# Editing a nanobody against sigma-54 modulation protein

The target is sigma-54 modulation protein from Alphaproteobacteria.

Target sequence: MKMTDLRVRVTGRNLDVGETMRTKITEDLNRGIARYSSSRDGDAVVTLSKERHLYIVEILLHLDSKVSLEVKADAAEPHAAFAQALEKIEKRVRRTKRKLTDHHNSEKEKGLAAD

Starting nanobody, numbered sequentially along the chain: QVQLVESGGGVVQAGGSLRLSCAASGSFSEILRMAWYRQAPGNVRRLVAAIFSIGDGTNYEDSVRGRFTISRDNAENTVSLQMNSLKPEDTAIYYCNVQIFDERSNQTYDSWGQGTQVTVSS

All structures and effects on binding here are computed, not measured.

## Contacts along the target's strands

Q: The starting nanobody is the first baseline. What does R33H do, given that its Arg33 lies against target Leu60 and forms a salt bridge with Glu70?

A: Predicted affinity decreases sharply, and the model finds no reliable placement. Histidine, shorter and mostly neutral, probably cannot replace the salt bridge.

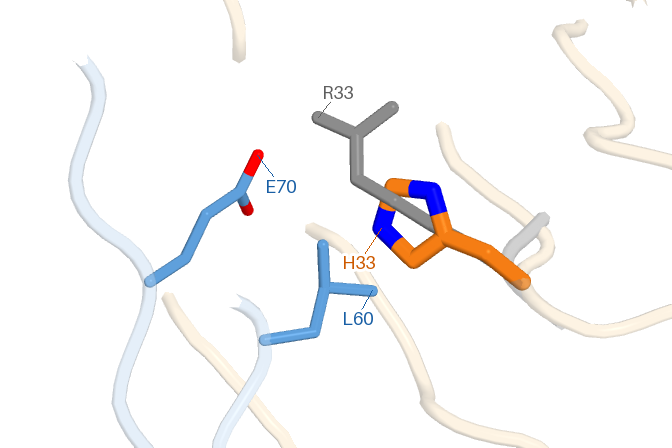
R33H near target Leu60 and Glu70, with the old side chain gray, the new one orange and target residues blue. These views use one predicted model apiece and draw its polar contacts as dashes; only those that persist from model to model count as bonds in the text.

Q: Binder Leu32 rests on target Val45, while binder Gly55 grazes target His62. How does L32W+G55R fare?

A: Computed binding goes down. Trp32 still meets target Val45, and Arg55 pairs with target Asp41 and Asp43, but binder Thr108 loses its packing against target Thr47. The added bulk may shift the nanobody.

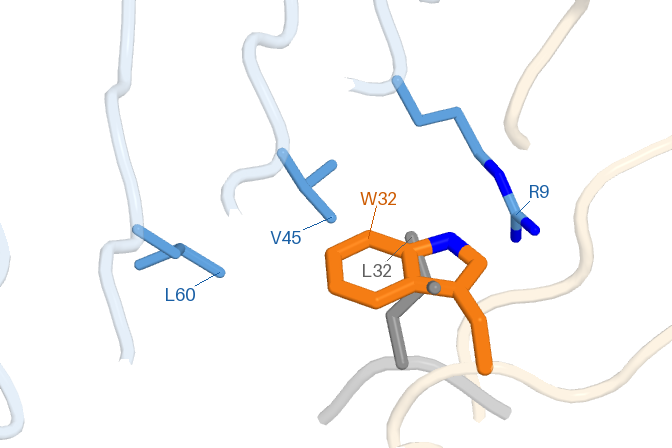
L32W beside target Arg9, Val45 and Leu60.

Q: Binder Asn106 hydrogen-bonds to target Val10 and Thr11. Binder Gln107 covers target Gly12 and bonds to the backbone of Asn14 and Leu15. What about N106Q+Q107R?

A: This design is far less likely to bind, by the model. No dependable complex emerges, perhaps because longer side chains misplace these hydrogen bonds.

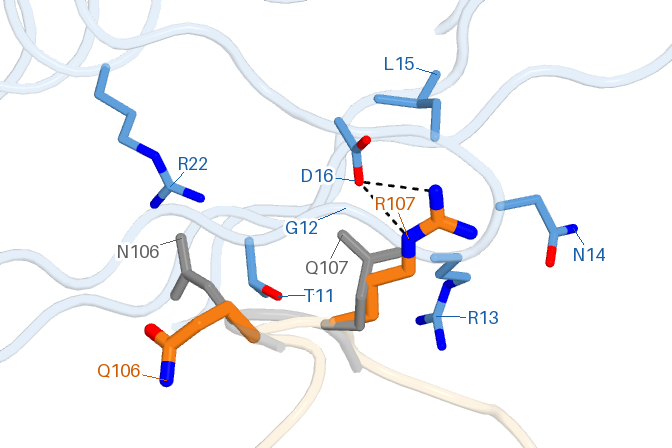
N106Q+Q107R along target Thr11 through Asp16.

Q: What follows from L32V+D110S, which shortens the leucine on target Val45 and removes the aspartate paired with target Arg13?

A: It is computed to be strongly unfavorable, leaving the binding geometry uncertain. Lost packing, lost charge or both could be responsible.

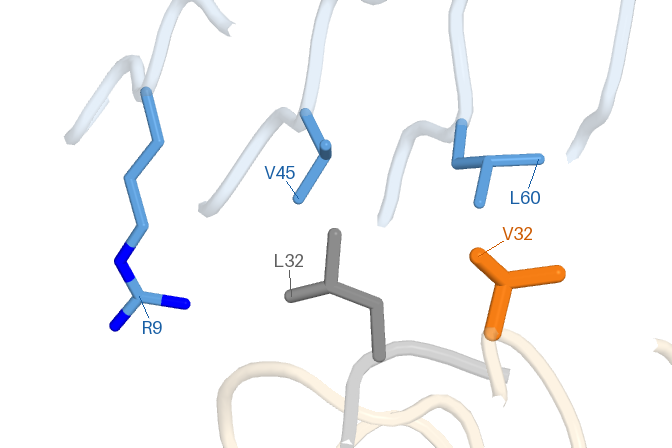
L32V with target Arg9, Val45 and Leu60.

Q: Binder Phe101 sits against target Arg9 and Thr11. How does F101Y+Q107L do, which also replaces the backbone-bonding glutamine?

A: Computed binding goes down steeply. Tyr101 keeps both contacts, and Leu107 still covers target Gly12, but its side chain cannot bond to target Asn14 and Leu15, the likelier cause. Binder Asn59 also loses its hydrogen bond to target Glu70.

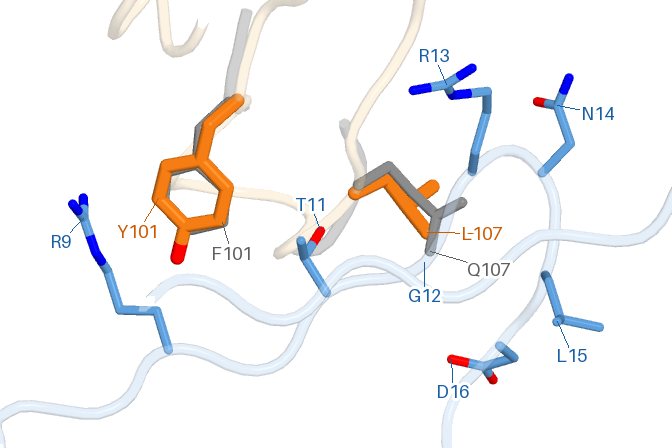
F101Y+Q107L near target Arg9, Thr11, Gly12, Asn14 and Leu15.

Q: Binder Ile54 only brushes target Arg9, Asp43, His62 and Ser68, and binder Gly55 skims the same histidine. What does I54L+G55Y change?

A: Predicted affinity stays about level, so the baseline stands. Leu54 meets target Asp43 and His62, Tyr55 meets target His62, Asp64 and Ser65, and binder Gln107 gains a backbone bond to target Thr11. The extra contact brings no evident benefit.

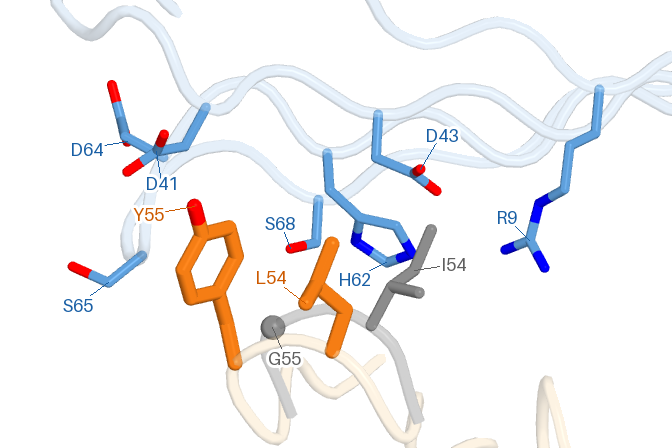
I54L+G55Y among target Asp43, His62, Asp64 and Ser65.

## CDR3 and CDR2 side chains

Q: Binder Thr108 hydrogen-bonds to target Thr11 and Gly12 and leans on Thr47. What happens with T108R?

A: It is predicted to impair binding severely, with no trustworthy arrangement. Arginine is probably too large here, and its charge may repel nearby target Arg13.

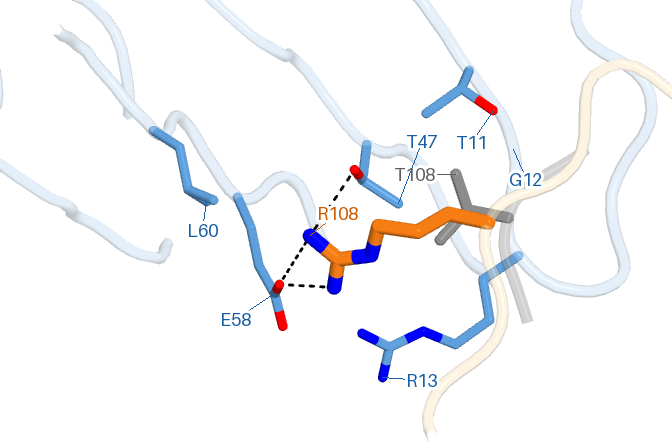
T108R amid target Thr11, Gly12, Arg13 and Thr47.

Q: How about D56E+T108V, which changes that threonine along with binder Asp56, a residue without lasting target contact?

A: Predicted affinity increases, and this design becomes the baseline. Val108 keeps the backbone bond to target Gly12 and nestles against Thr11 and Thr47, while Glu56 just reaches target Ser65 and Ser68. A nonpolar group of threonine's size plausibly fits well, though neither edit is tested alone.

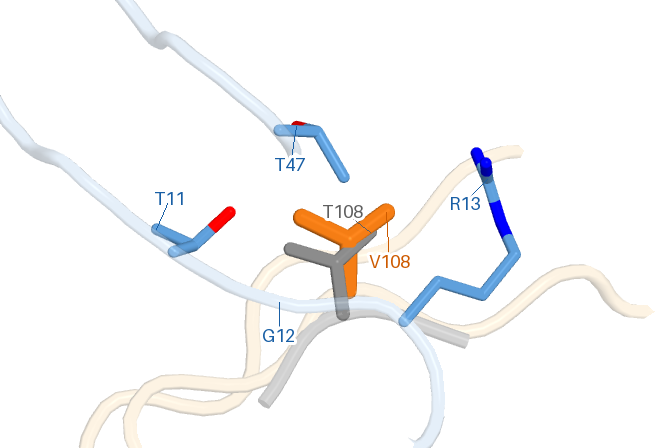
T108V with target Thr11, Gly12 and Thr47.

Q: Binder Asp110 forms a salt bridge with target Arg13. What does D110Q do?

A: Computed binding goes far down, and the model cannot settle on a complex. This single edit suggests that the short, acidic side chain matters.

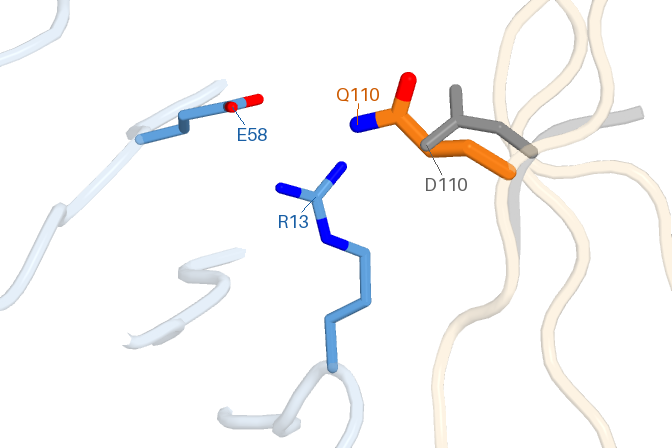
D110Q near target Arg13 and Glu58.

Q: Binder Ile54 now rests on target His62, and binder Val108 on target Thr11 and Thr47. How does I54R+V108Q compare?

A: It is computed to be unfavorable. Arg54 pairs with target Asp43 but approaches the like-charged Arg7. Gln108 hydrogen-bonds to target Thr11, Gly12 and Thr47, yet no longer packs against Thr11. Repulsion or poorer packing could outweigh the new bonds.

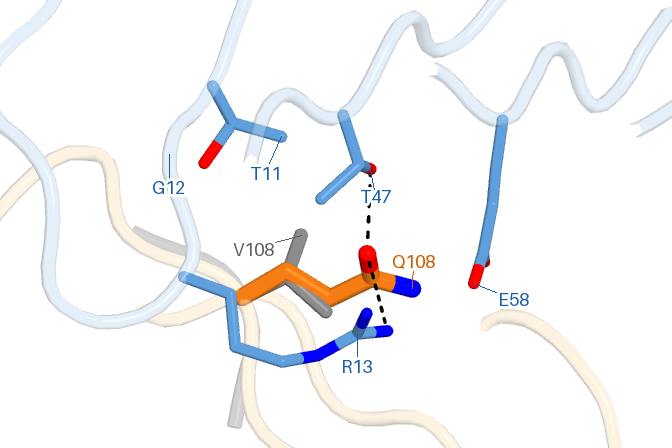
V108Q beside target Thr11, Gly12 and Thr47.

Q: What does Q107Y do in place of the glutamine bonded to the backbone of target Asn14 and Leu15?

A: Predicted affinity decreases greatly, and placement becomes unreliable. A rigid ring probably cannot reproduce the amide's hydrogen bonds, in keeping with the arginine and leucine designs.

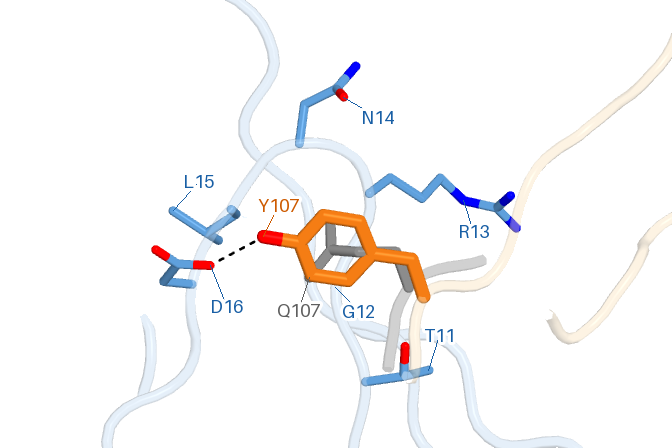
Q107Y near target Gly12, Asn14 and Leu15.

Q: I54R+F101Y changes the isoleucine on target His62 and the phenylalanine on target Arg9 and Thr11. What results?

A: Computed binding goes up, making this the baseline. Arg54 pairs with target Asp43, bonds to the backbone of Asp41 and lies against His62. Tyr101 retains target Arg9, and binder Glu56 gains a backbone bond to target Ser65. The arginine's network may explain the gain, but is not isolated. Both edits appeared in unfavorable designs, so their partners seem to matter.

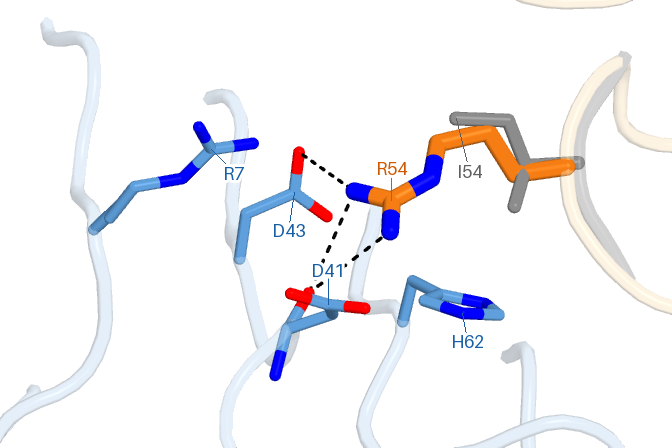
I54R among target Arg7, Asp41, Asp43 and His62.

## Around target Ser65 to Glu70

Q: Binder Phe52 covers target Leu60, Ser68, Leu69 and Glu70, and binder Val108 meets target Thr11 and Thr47. What about F52E+V108K?

A: The design is much less likely to bind, by the model, which gives no credible docking. Both edits put charge on packed surfaces, and may bring repulsion from target Glu70 and Arg13 respectively.

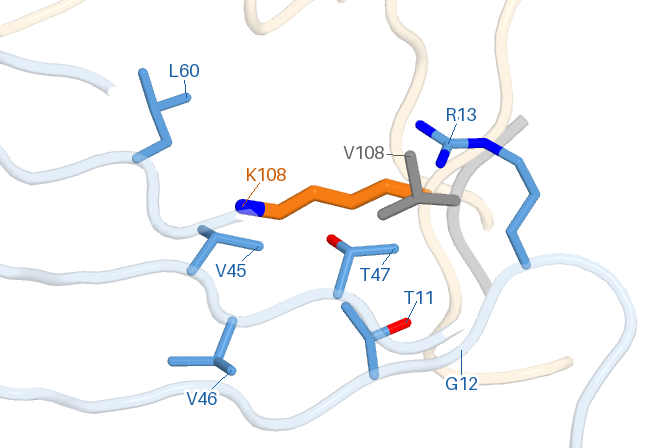
V108K, laid onto the baseline's pose, near target Thr11, Arg13 and Thr47.

Q: Binder Arg33 pairs with target Glu70, and binder Asn106 bonds to target Val10 and Thr11. How does R33N+N106S fare?

A: It is predicted to impair binding. Asn33 hardly reaches target Glu70, Ser106 makes a backbone bond to target Gly12 instead, and binder Glu56 gains contact with target Lys66. These apparently do not repay the lost salt bridge and hydrogen bonds.

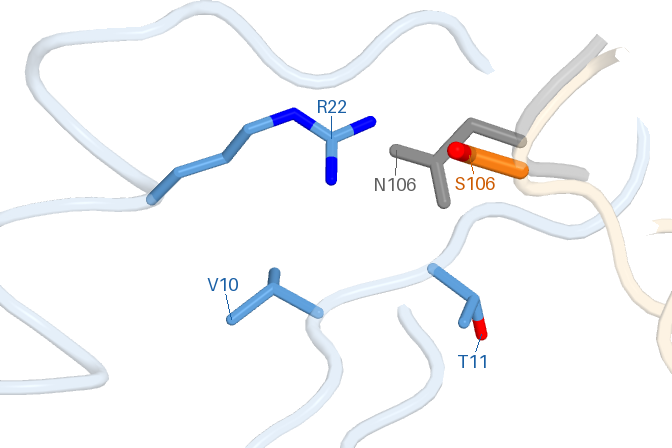
N106S with target Val10, Thr11 and Arg22.

Q: What does F52L do to the contact with target Leu60, Ser68, Leu69 and Glu70?

A: The edit is computed to be favorable and joins the baseline. Leu52 keeps those partners, and binder Leu32 now reaches target Leu60. A smaller hydrophobic side chain may let the surfaces sit closer.

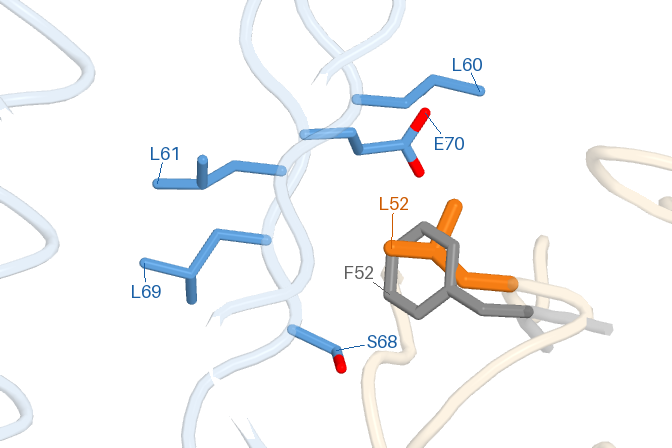
F52L against target Leu60, Ser68, Leu69 and Glu70.

Q: Binder Gly55 lightly touches target His62, Ser65 and Ser68. What follows from G55S?

A: Predicted affinity decreases. Ser55 only grazes target Ser68, and binder Arg54, Glu56 and Asn106 lose backbone bonds to target Ser68, Ser65 and Thr11 respectively. The loop as now arranged may rely on glycine's flexibility, although an earlier design tolerated tyrosine alongside Leu54.

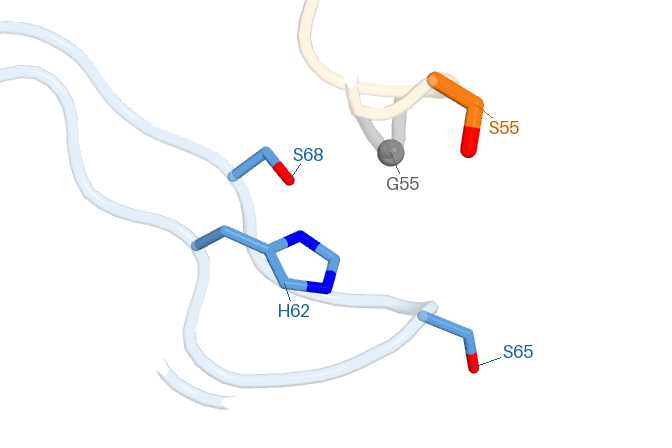
G55S near target His62, Ser65 and Ser68.

Q: Binder Glu56 rests on target Ser65 and shares a backbone hydrogen bond with it. What does E56Q do?

A: Computed binding is essentially unchanged, and the baseline keeps glutamate. Gln56 merely brushes target Ser68, suggesting that neither the charge nor the Ser65 contact is essential.

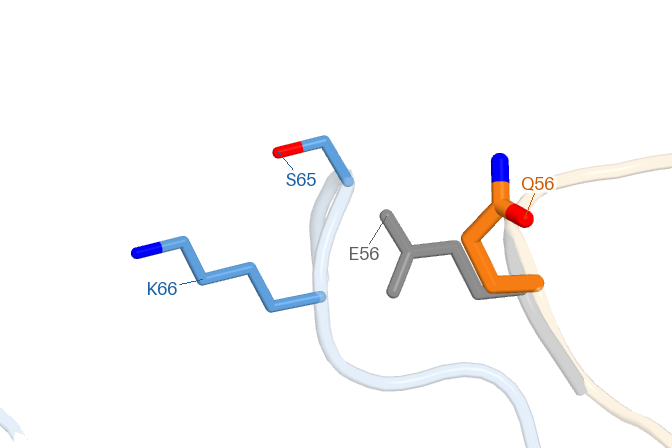
E56Q beside target Ser65 and Lys66.

## CDR3 along target Val10 to Arg13

Q: N106D+D110N alters the asparagine bonded to target Val10 and Thr11 and the aspartate paired with target Arg13. How does it compare?

A: It is less likely to bind, by the model. Asp106 trades its hydrogen bonds for a salt bridge with target Arg22, while Asn110 scarcely meets target Arg13. The relocated charge seems an inadequate substitute.

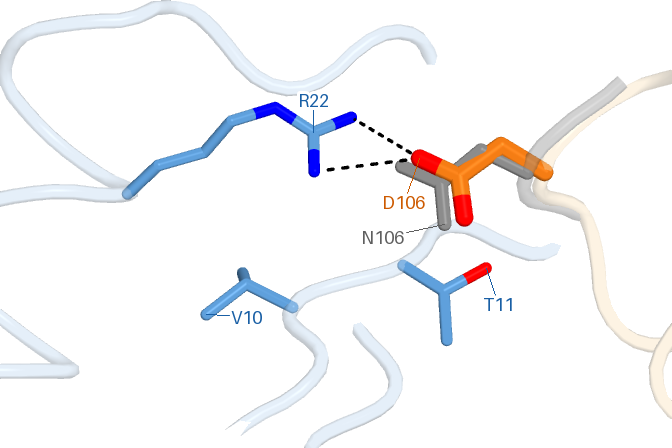
N106D with target Val10, Thr11 and Arg22.

Q: What about N106A+V108Y, which replaces that asparagine and the valine against target Thr11 and Thr47?

A: Predicted affinity decreases drastically, with no convincing complex. Alanine lacks the bonding amide and tyrosine may crowd the strand, so either could be responsible.

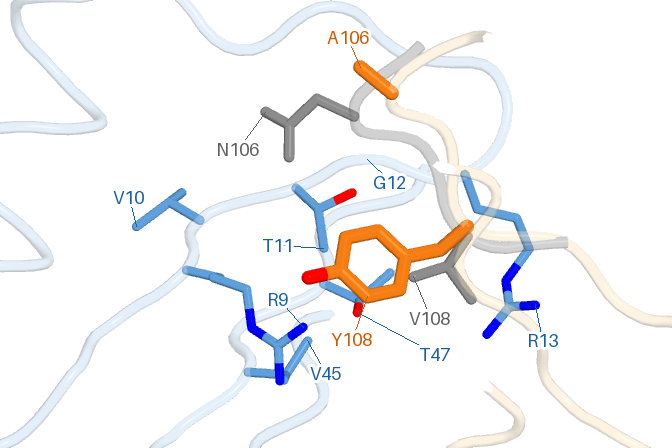
N106A+V108Y, laid onto the baseline's pose, near target Val10, Thr11, Gly12 and Thr47.

## The whole interface

The best design carries F52L+I54R+D56E+F101Y+T108V. Its complex is confidently modelled, and its predicted binding is far better than the starting nanobody's.

Final sequence: QVQLVESGGGVVQAGGSLRLSCAASGSFSEILRMAWYRQAPGNVRRLVAAILSRGEGTNYEDSVRGRFTISRDNAENTVSLQMNSLKPEDTAIYYCNVQIYDERSNQVYDSWGQGTQVTVSS

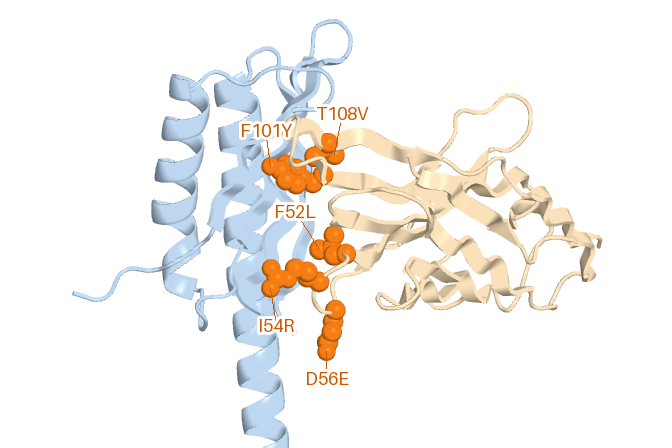
The final complex, with the target pale blue, the binder pale orange and the changed side chains as orange spheres.

The predictions favor a CDR3 that follows target Val10 to Leu15 closely. That means the amides of binder Asn106 and Gln107 for the target backbone, a compact residue such as valine at 108, and Asp110 for target Arg13. Binder Glu30 and an aromatic ring at 101 meet target Arg9, though the need for either is untested.

Elsewhere, they favor leucines at binder positions 32 and 52 around target Leu60, with binder Arg33 facing target Glu70 and binder Arg54 facing target Asp43. Glycine is preferred to serine at binder position 55, while 56 accepts glutamate or glutamine. They argue against removing the charges at 33 and 110, replacing the CDR3 amides, or putting bulky or positively charged side chains at 108.